Designing a nanobody against Porphyromonas gulae ribonuclease H

Target ribonuclease H sequence: MYIAFTDGSATTKGRKTGGAAYIILDKNKKVLYENSKGFVGTTNNRMEMLAIISAVAWIPKGNTIRVYTDSRYCIQMFTAETISKEAKNQDLIKLFHKVVRHKRIQFVWVKGHNGDKWNERADRLATTAHAKISRI

Starting nanobody sequence: QVQLVESGGGLVQVGGSLRLSCVVSGSVRNIRSMGWYRQAPGKRREMVADITRRGIITYAGSVKGRFTISRDNAKKTSYLQMNNVKPEDTGVYYCRLVARIEYWGQGTQVTVSS

Folding the sequences together gives this model.
């Protein structure tokens, strides 16, 4: 069992910068990996989706990952049986289903950042990556 | 014609365990997901757990690590294993099935006492 905490941030102004981050833990809450990256030309929903996709892509096939997210949007889009051809972010939805092949995923929906240290760490990683790309 | 029948509710002590079952009676095609919701007095009905046709599971943060959803497709049954229950878990638990439309059970009472 792998555990992931993910977060994304973005602005709607200027170059529409954003950041995505994920933290991978083992079942004992030891950090196995963490990463973050800044982007331009993006949205909050895309950053949250990419954070989840990156976490799922990291784990080996045949394993289970439990993903903590406050994004109802991501859960809806990633769990839907069918996606309208007019739906946004279809590229990321397709990528999610590719990276989740031969893996098991569980989502844990959490209300906003509520003091959990791992949620806060993922938030800091995403906002730091966002801030760095905004200055370039 | 389609009915969801919950069972397994009742009185349970804090820290105890309870298993809820939901059986689908009647014919329903293209089940997309099955899940459990709960409602405490004076609160909105909230999602507890959901499992999609493809086996993607979602839990509410308030029950993570304590509750486990599973299903038996052959018996058209979903289960909610409730472990380490807390007073906040008290409420009416409703089974939900999503297909062409959504179906709800009548609910089963769970009461957590100290």
């Amino acid at each position: 069992m792998y555990i992931a905490f993910t977060d994304g941030s973005a602005t709607t102004k200027g170059r529409k910068t954003g950041g995505a981050a994920y933290i991978i833990l083992d079942k004992n809450k030891k950090v196995l990996y963490e990463n973050s990256k800044g982007f331009v030309g993006t949205t909050n929903n895309r950053m949250e989706m990419l954070a989840i996709i990156s976490a799922v892509a990291w784990i080996p096939k045949g394993n289970t990952i439990r993903v903590y997210t406050d994004s109802r949007y991501c859960i809806q889009m990633f769990t839907a049986e069918t996606i309208s051809k007019e739906a946004k972010n279809q590229d990321l939805i397709k990528l999610f289903h590719k990276v989740v092949r031969h893996k098991r995923i569980q989502f844990v929906w959490v209300k906003g950042h509520n003091g959990d240290k791992w949620n806060e760490r993922a938030d800091r990683l995403a906002t730091t990556a966002h801030a760095k790309i905004s200055r370039i | 014609q389609v009915q969801l029948v919950e069972s397994g509710g009742g009185l349970v002590q804090v820290g105890g365990s309870l298993r809820l079952s939901c059986v689908v009676s009647g014919s329903v095609r293209n089940i997309r997901s099955m899940g459990w919701y709960r409602q405490a007095p004076g609160k909105r009905r909230e999602m507890v757990a959901d499992i999609t046709r493809r086996g993607i599971i979602t839990y509410a943060g308030s029950v993570k690590g304590r509750f486990t959803i599973s299903r038996d497709n052959a018996k058209k049954t979903s289960y909610l294993q409730m472990n380490n229950v807390k007073p906040e878990d008290t409420g009416v638990y409703y089974c939900r099935l999503v297909a062409r439309i959504e179906y709800w059970g009548q609910g089963t009472q769970v009461t957590v006492s100290s």

Numbering runs sequentially along each chain, without an antibody scheme. The target site combines a strand, I105 to W109, with helix residues I75, T79 and F96 and loop residue E81. The nanobody meets it mainly through CDR2. Every structure and outcome here is computed, and none has been tested experimentally. Each step mutates the working design, meaning the best nanobody so far.

Step 1. Does R54Y/I56H damage binding to the target?

Result: It does; predicted binding suffers greatly. Binder R54 hydrogen-bonds to target H97, while binder I56 rests against target T79, I105 and F107. The variant has no reliable placement. Polar histidine may suit that largely hydrophobic patch poorly, but either mutation could be responsible.

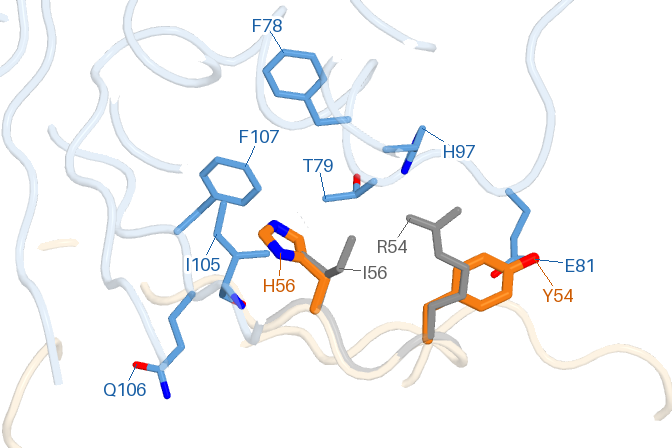
R54Y/I56H overlaid on the earlier pose near target T79, H97 and F107, with old side chains gray, new ones orange and target residues blue. These views use one predicted model apiece and draw its polar contacts as dashes; some don't hold up in repeat predictions, and the text doesn't count them.

Step 2. Would R54S help or hurt the interaction?

Result: Hurt, and badly, in the prediction. Serine is probably too short to keep arginine's hydrogen bond to target H97, and no dependable complex emerges. The starting design may rely on that bond.

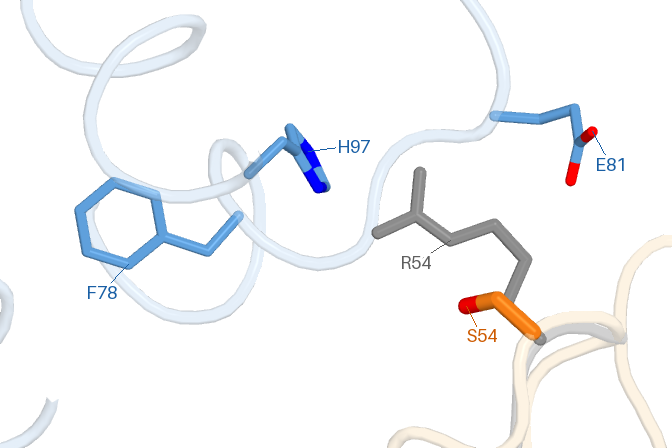
R54S beside target F78, E81 and H97.

Step 3. Does G55M/I56F/I57S rate as positive, negative or null for affinity?

Result: Negative, as computed. Binder G55 grazes target I105, binder I56 occupies the hydrophobic patch, and binder I57 lies against target Q106 while bonding to the backbone of target F107. The new contacts are uncertain. Crowding at 55 and 56 or lost packing at 57 could contribute.

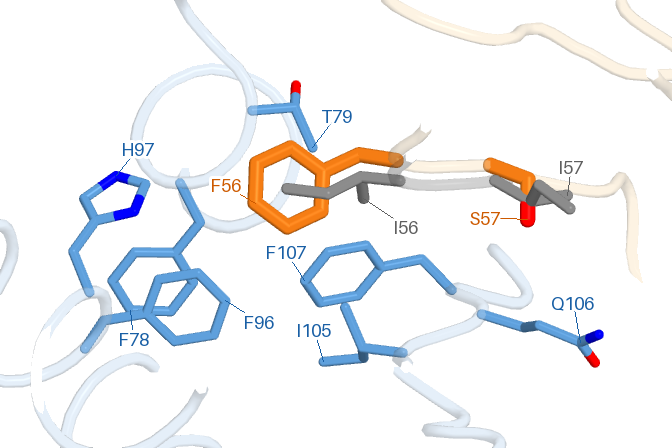
I56F/I57S near target T79, F96, I105, Q106 and F107.

Step 4. What is your verdict on R32K: a help, a hindrance or neither?

Result: Neither, really; predicted binding is about the same. In CDR1, lysine touches target E81 as arginine does and preserves the positive charge. Binder I57 gains a backbone hydrogen bond to target I105 without evident benefit. The starting nanobody remains the working design.

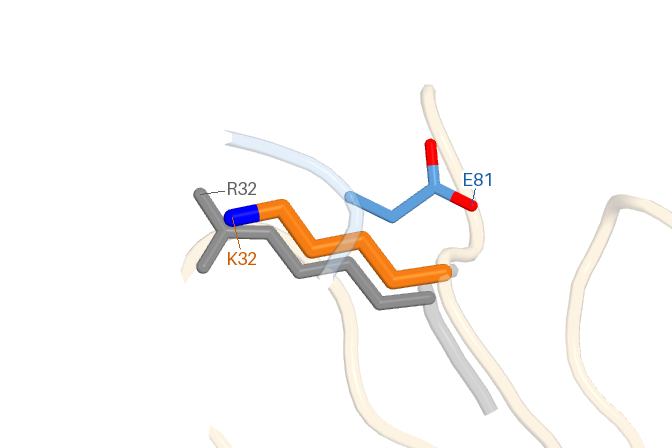
R32K beside target E81.

Step 5. Does R53K/R54S/I57P damage binding?

Result: It does; modelled binding falls sharply. Binder R53 normally forms a salt bridge with target E81, but the variant cannot be placed reliably. R54S is already harmful alone in this background. Proline at 57 also lacks a backbone NH and may disrupt pairing with the target strand.

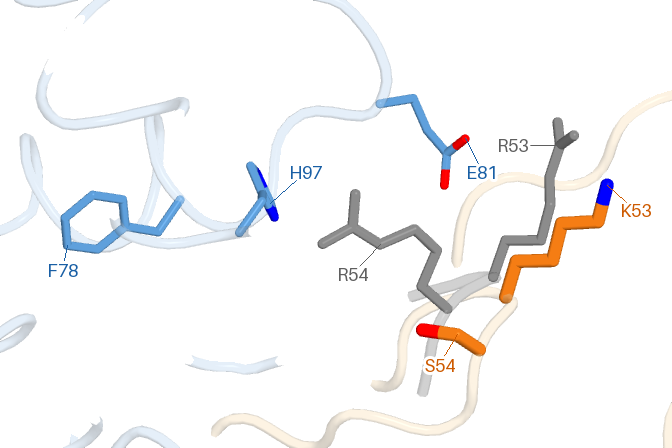
R53K/R54S overlaid on the earlier pose near target F78, E81 and H97.

Step 6. Would I57Q help or hurt the interaction?

Result: Help, according to the prediction. Glutamine retains the contact with target Q106 and adds a hydrogen bond to it, while its backbone bonds to target I105 as well as F107. A long polar side chain plausibly suits this polar neighbor better than isoleucine. Elsewhere, binder T52 settles against target T79, and binder R53 loosens from target E81. I57Q enters the working design.

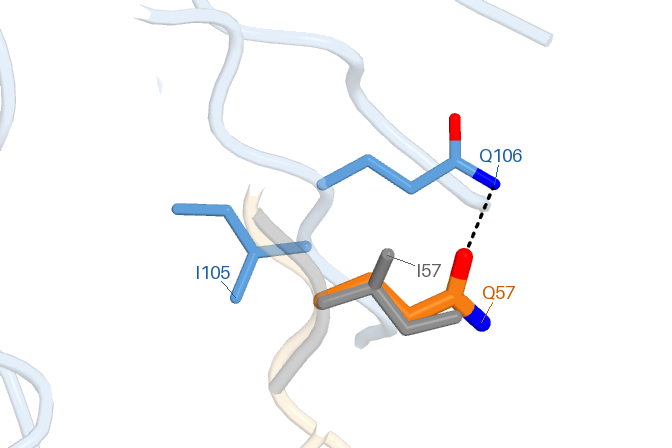
I57Q beside target I105 and Q106.

Step 7. Does R53Y/Y59I rate as positive, negative or null for affinity?

Result: Strongly negative, as modelled. Binder R53 now only brushes target E81, whereas binder Y59 leans on target Q106 and pairs its backbone with target F107 and W109. The variant's position is unresolved, so losing either the charge at 53 or the ring at 59 could matter.

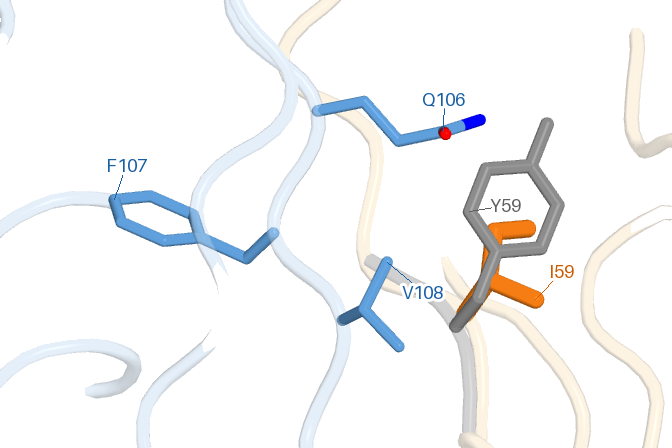
Y59I near target Q106, F107 and V108.

Step 8. Is I56K/T58K a help, a hindrance or neither?

Result: A major hindrance to predicted binding. Binder I56 and T58 together cover target I75, T79, I105 and F107. With lysines there, no convincing complex forms, probably because burying charges against a mostly nonpolar surface is costly.

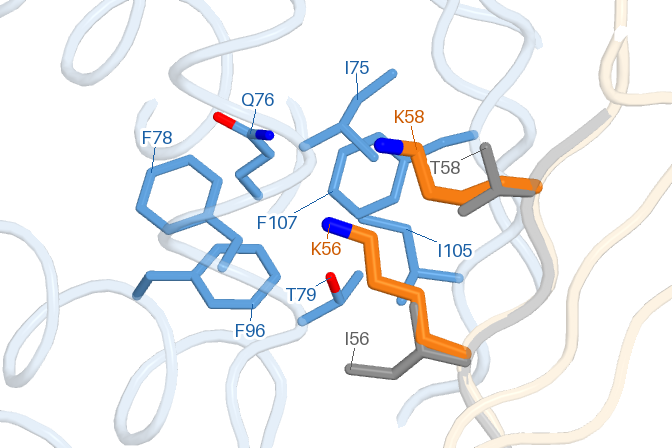
I56K/T58K overlaid on the earlier pose near target I75, T79, I105 and F107.

Step 9. Does G55A/Y59K damage binding?

Result: It does; expected binding suffers severely, and the new contacts are unclear. Binder G55 scarcely reaches target I105, but glycine may allow a turn that alanine strains. Lysine at 59 also removes the aromatic ring beside target Q106. These effects cannot be separated.

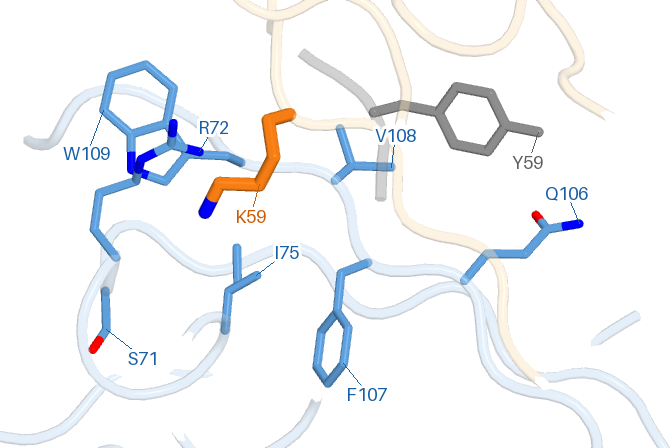
Y59K overlaid on the earlier pose near target Q106, F107, V108 and W109.

Step 10. Would T52E/I56T help or hurt the interaction?

Result: Hurt, by a large predicted margin. Binder T52 and I56 both touch target T79, and the variant has no trustworthy placement. Glutamate introduces a negative charge near target E81, while threonine offers less hydrophobic surface to target I105 and F107. Either could be unfavorable.

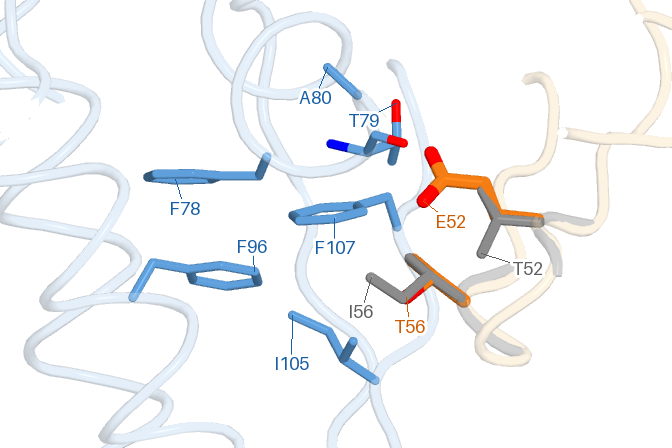
T52E/I56T overlaid on the earlier pose near target T79, F96, I105 and F107.

Step 11. Does Q57N/Y59M rate as positive, negative or null for affinity?

Result: Very negative in the prediction. Both binder positions pair with the target strand and touch target Q106, but their arrangement after mutation is uncertain. Asparagine may be too short to reproduce glutamine's hydrogen bond, and flexible methionine may substitute poorly for a flat ring.

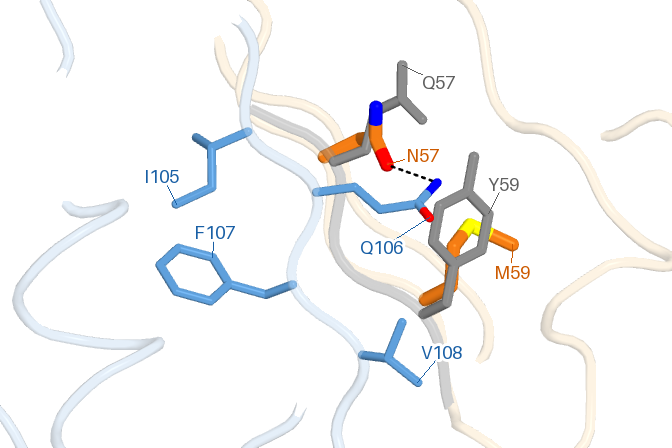
Q57N/Y59M along target I105, Q106, F107 and V108.

Step 12. What is your verdict on T52K: a help, a hindrance or neither?

Result: A severe hindrance, as computed. The compact threonine sits against target T79, while the lysine variant finds no reliable fit. A long, charged side chain appears hard to accommodate in this background. The working design still carries only I57Q.

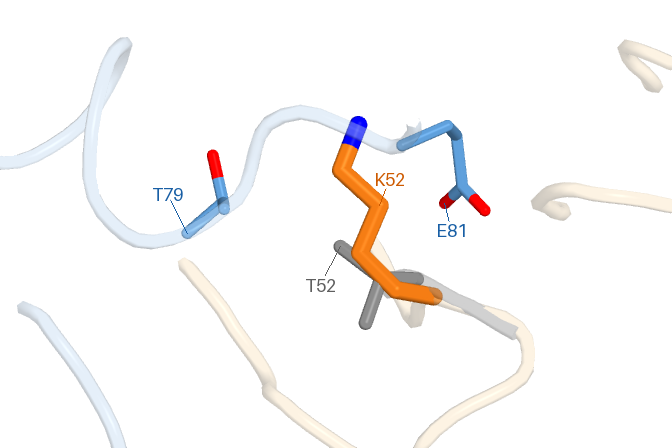
T52K beside target T79 and E81.

Step 13. Does T52K/T58I/I101L damage binding?

Result: It doesn't; predicted binding improves. Binder K52 maintains contact with target T79. Binder I58 keeps threonine's contacts with target I75 and F107 and also reaches T79. Position 101 in CDR3 has no persistent target contact before or after, and binder R54 loses its bond to target H97.

Because T52K alone is harmful, its companions apparently compensate or change how it fits. Better hydrophobic packing by I58 is a plausible reason, though that mutation is not isolated. All three enter the working design.

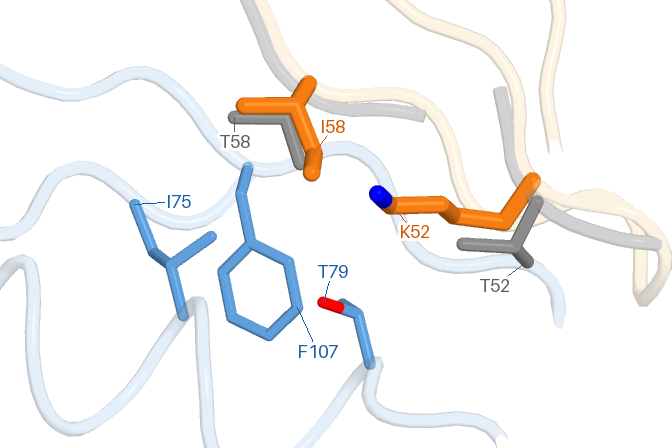
T52K/T58I near target I75, T79 and F107.

Step 14. Would K52I/I58P/Y59S help or hurt the interaction?

Result: Hurt; modelled binding drops steeply. Binder K52 and I58 contact the target helix at T79, and binder Y59 pairs with the target strand. No clear binding mode survives. Proline could distort the pairing backbone and serine removes the ring beside target Q106, but the share of each mutation is unknown.

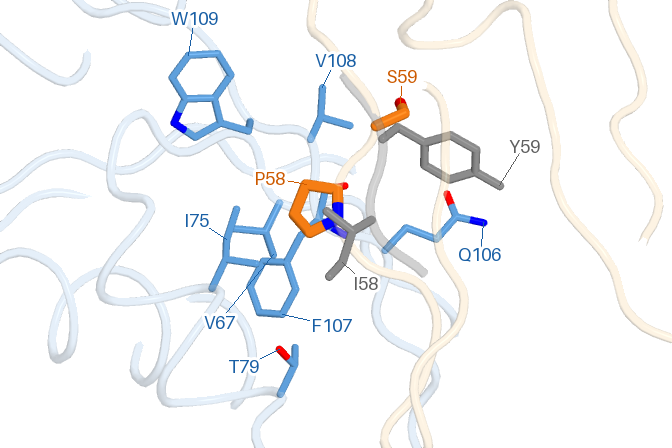
I58P/Y59S overlaid on the earlier pose near target I75, T79, Q106, F107 and W109.

Step 15. Does M34R/R54S rate as positive, negative or null for affinity?

Result: Positive, as predicted. Neither binder position 34 in CDR1 nor 54 in CDR2 touches the target consistently, before or after, so contacts do not explain the gain. R54S may be tolerable now because the bond to target H97 is already gone, although M34R could also compensate. Both join the working design.

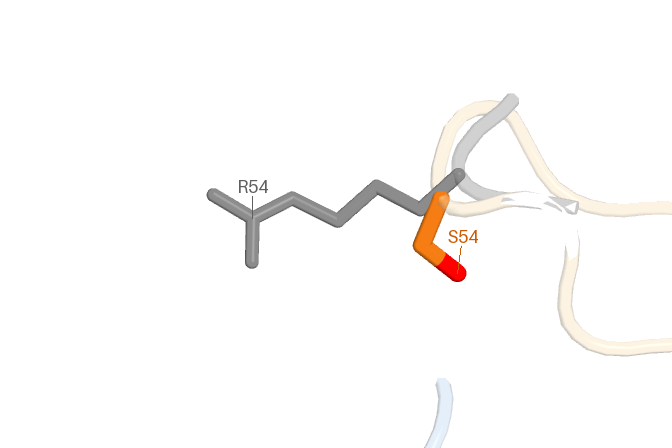
R54S, with no target residue close enough to be drawn.

Step 16. Is Y59E a help, a hindrance or neither?

Result: A hindrance to predicted binding. Glutamate preserves the backbone bonds to target F107 and W109 and gains a salt bridge with target R66, but loses tyrosine's contact with target Q106. The charge pair apparently fails to repay the lost packing, and Y59 stays.

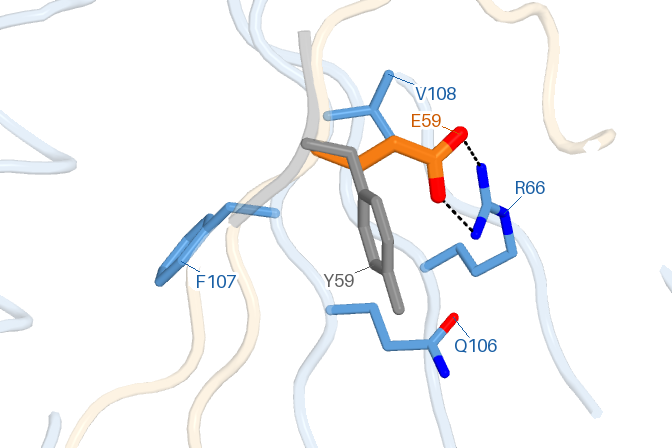
Y59E near target R66, Q106, F107 and V108.

The best design overall comes from step 15 and carries M34R/T52K/R54S/I57Q/T58I/I101L. It is predicted to bind far better than the start, with moderate confidence in its interface.

Final nanobody sequence: QVQLVESGGGLVQVGGSLRLSCVVSGSVRNIRSRGWYRQAPGKRREMVADIKRSGIQIYAGSVKGRFTISRDNAKKTSYLQMNNVKPEDTGVYYCRLVARLEYWGQGTQVTVSS

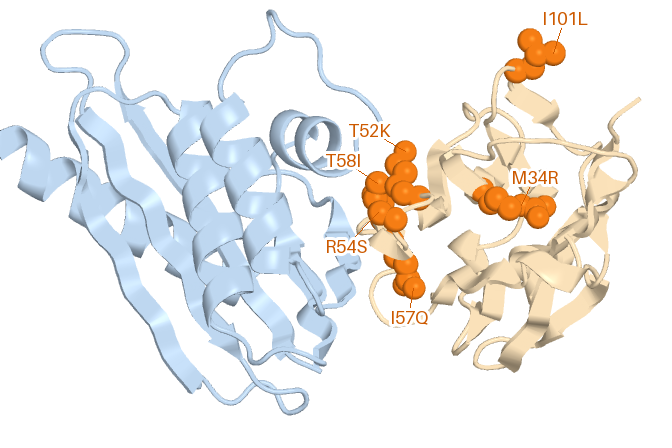
The whole final complex, with the target pale blue, the binder pale orange and side chains that differ from the start as orange spheres.

The predictions favor a binder that pairs with the target strand through backbone hydrogen bonds from positions 57, 59 and 61 to target I105, F107 and W109. Along this stretch they favor glutamine at 57 and tyrosine at 59 beside target Q106, alternating with hydrophobic side chains: binder I56 against target F96, I105 and F107, and binder I58 against target I75 and T79. Around this core, binder R32 and R53 meet target E81, and framework K64 forms a salt bridge with target D116, which suggests that positive charge suits the rim.

The predictions disfavor glutamate at 59. They also disfavor variants with other replacements of Y59, proline at 57 or 58, polar or charged residues at 56, or replacements of G55, although that evidence comes from combined mutations. T52K and R54S are favored only alongside other changes, so each needs judging in the design that carries it.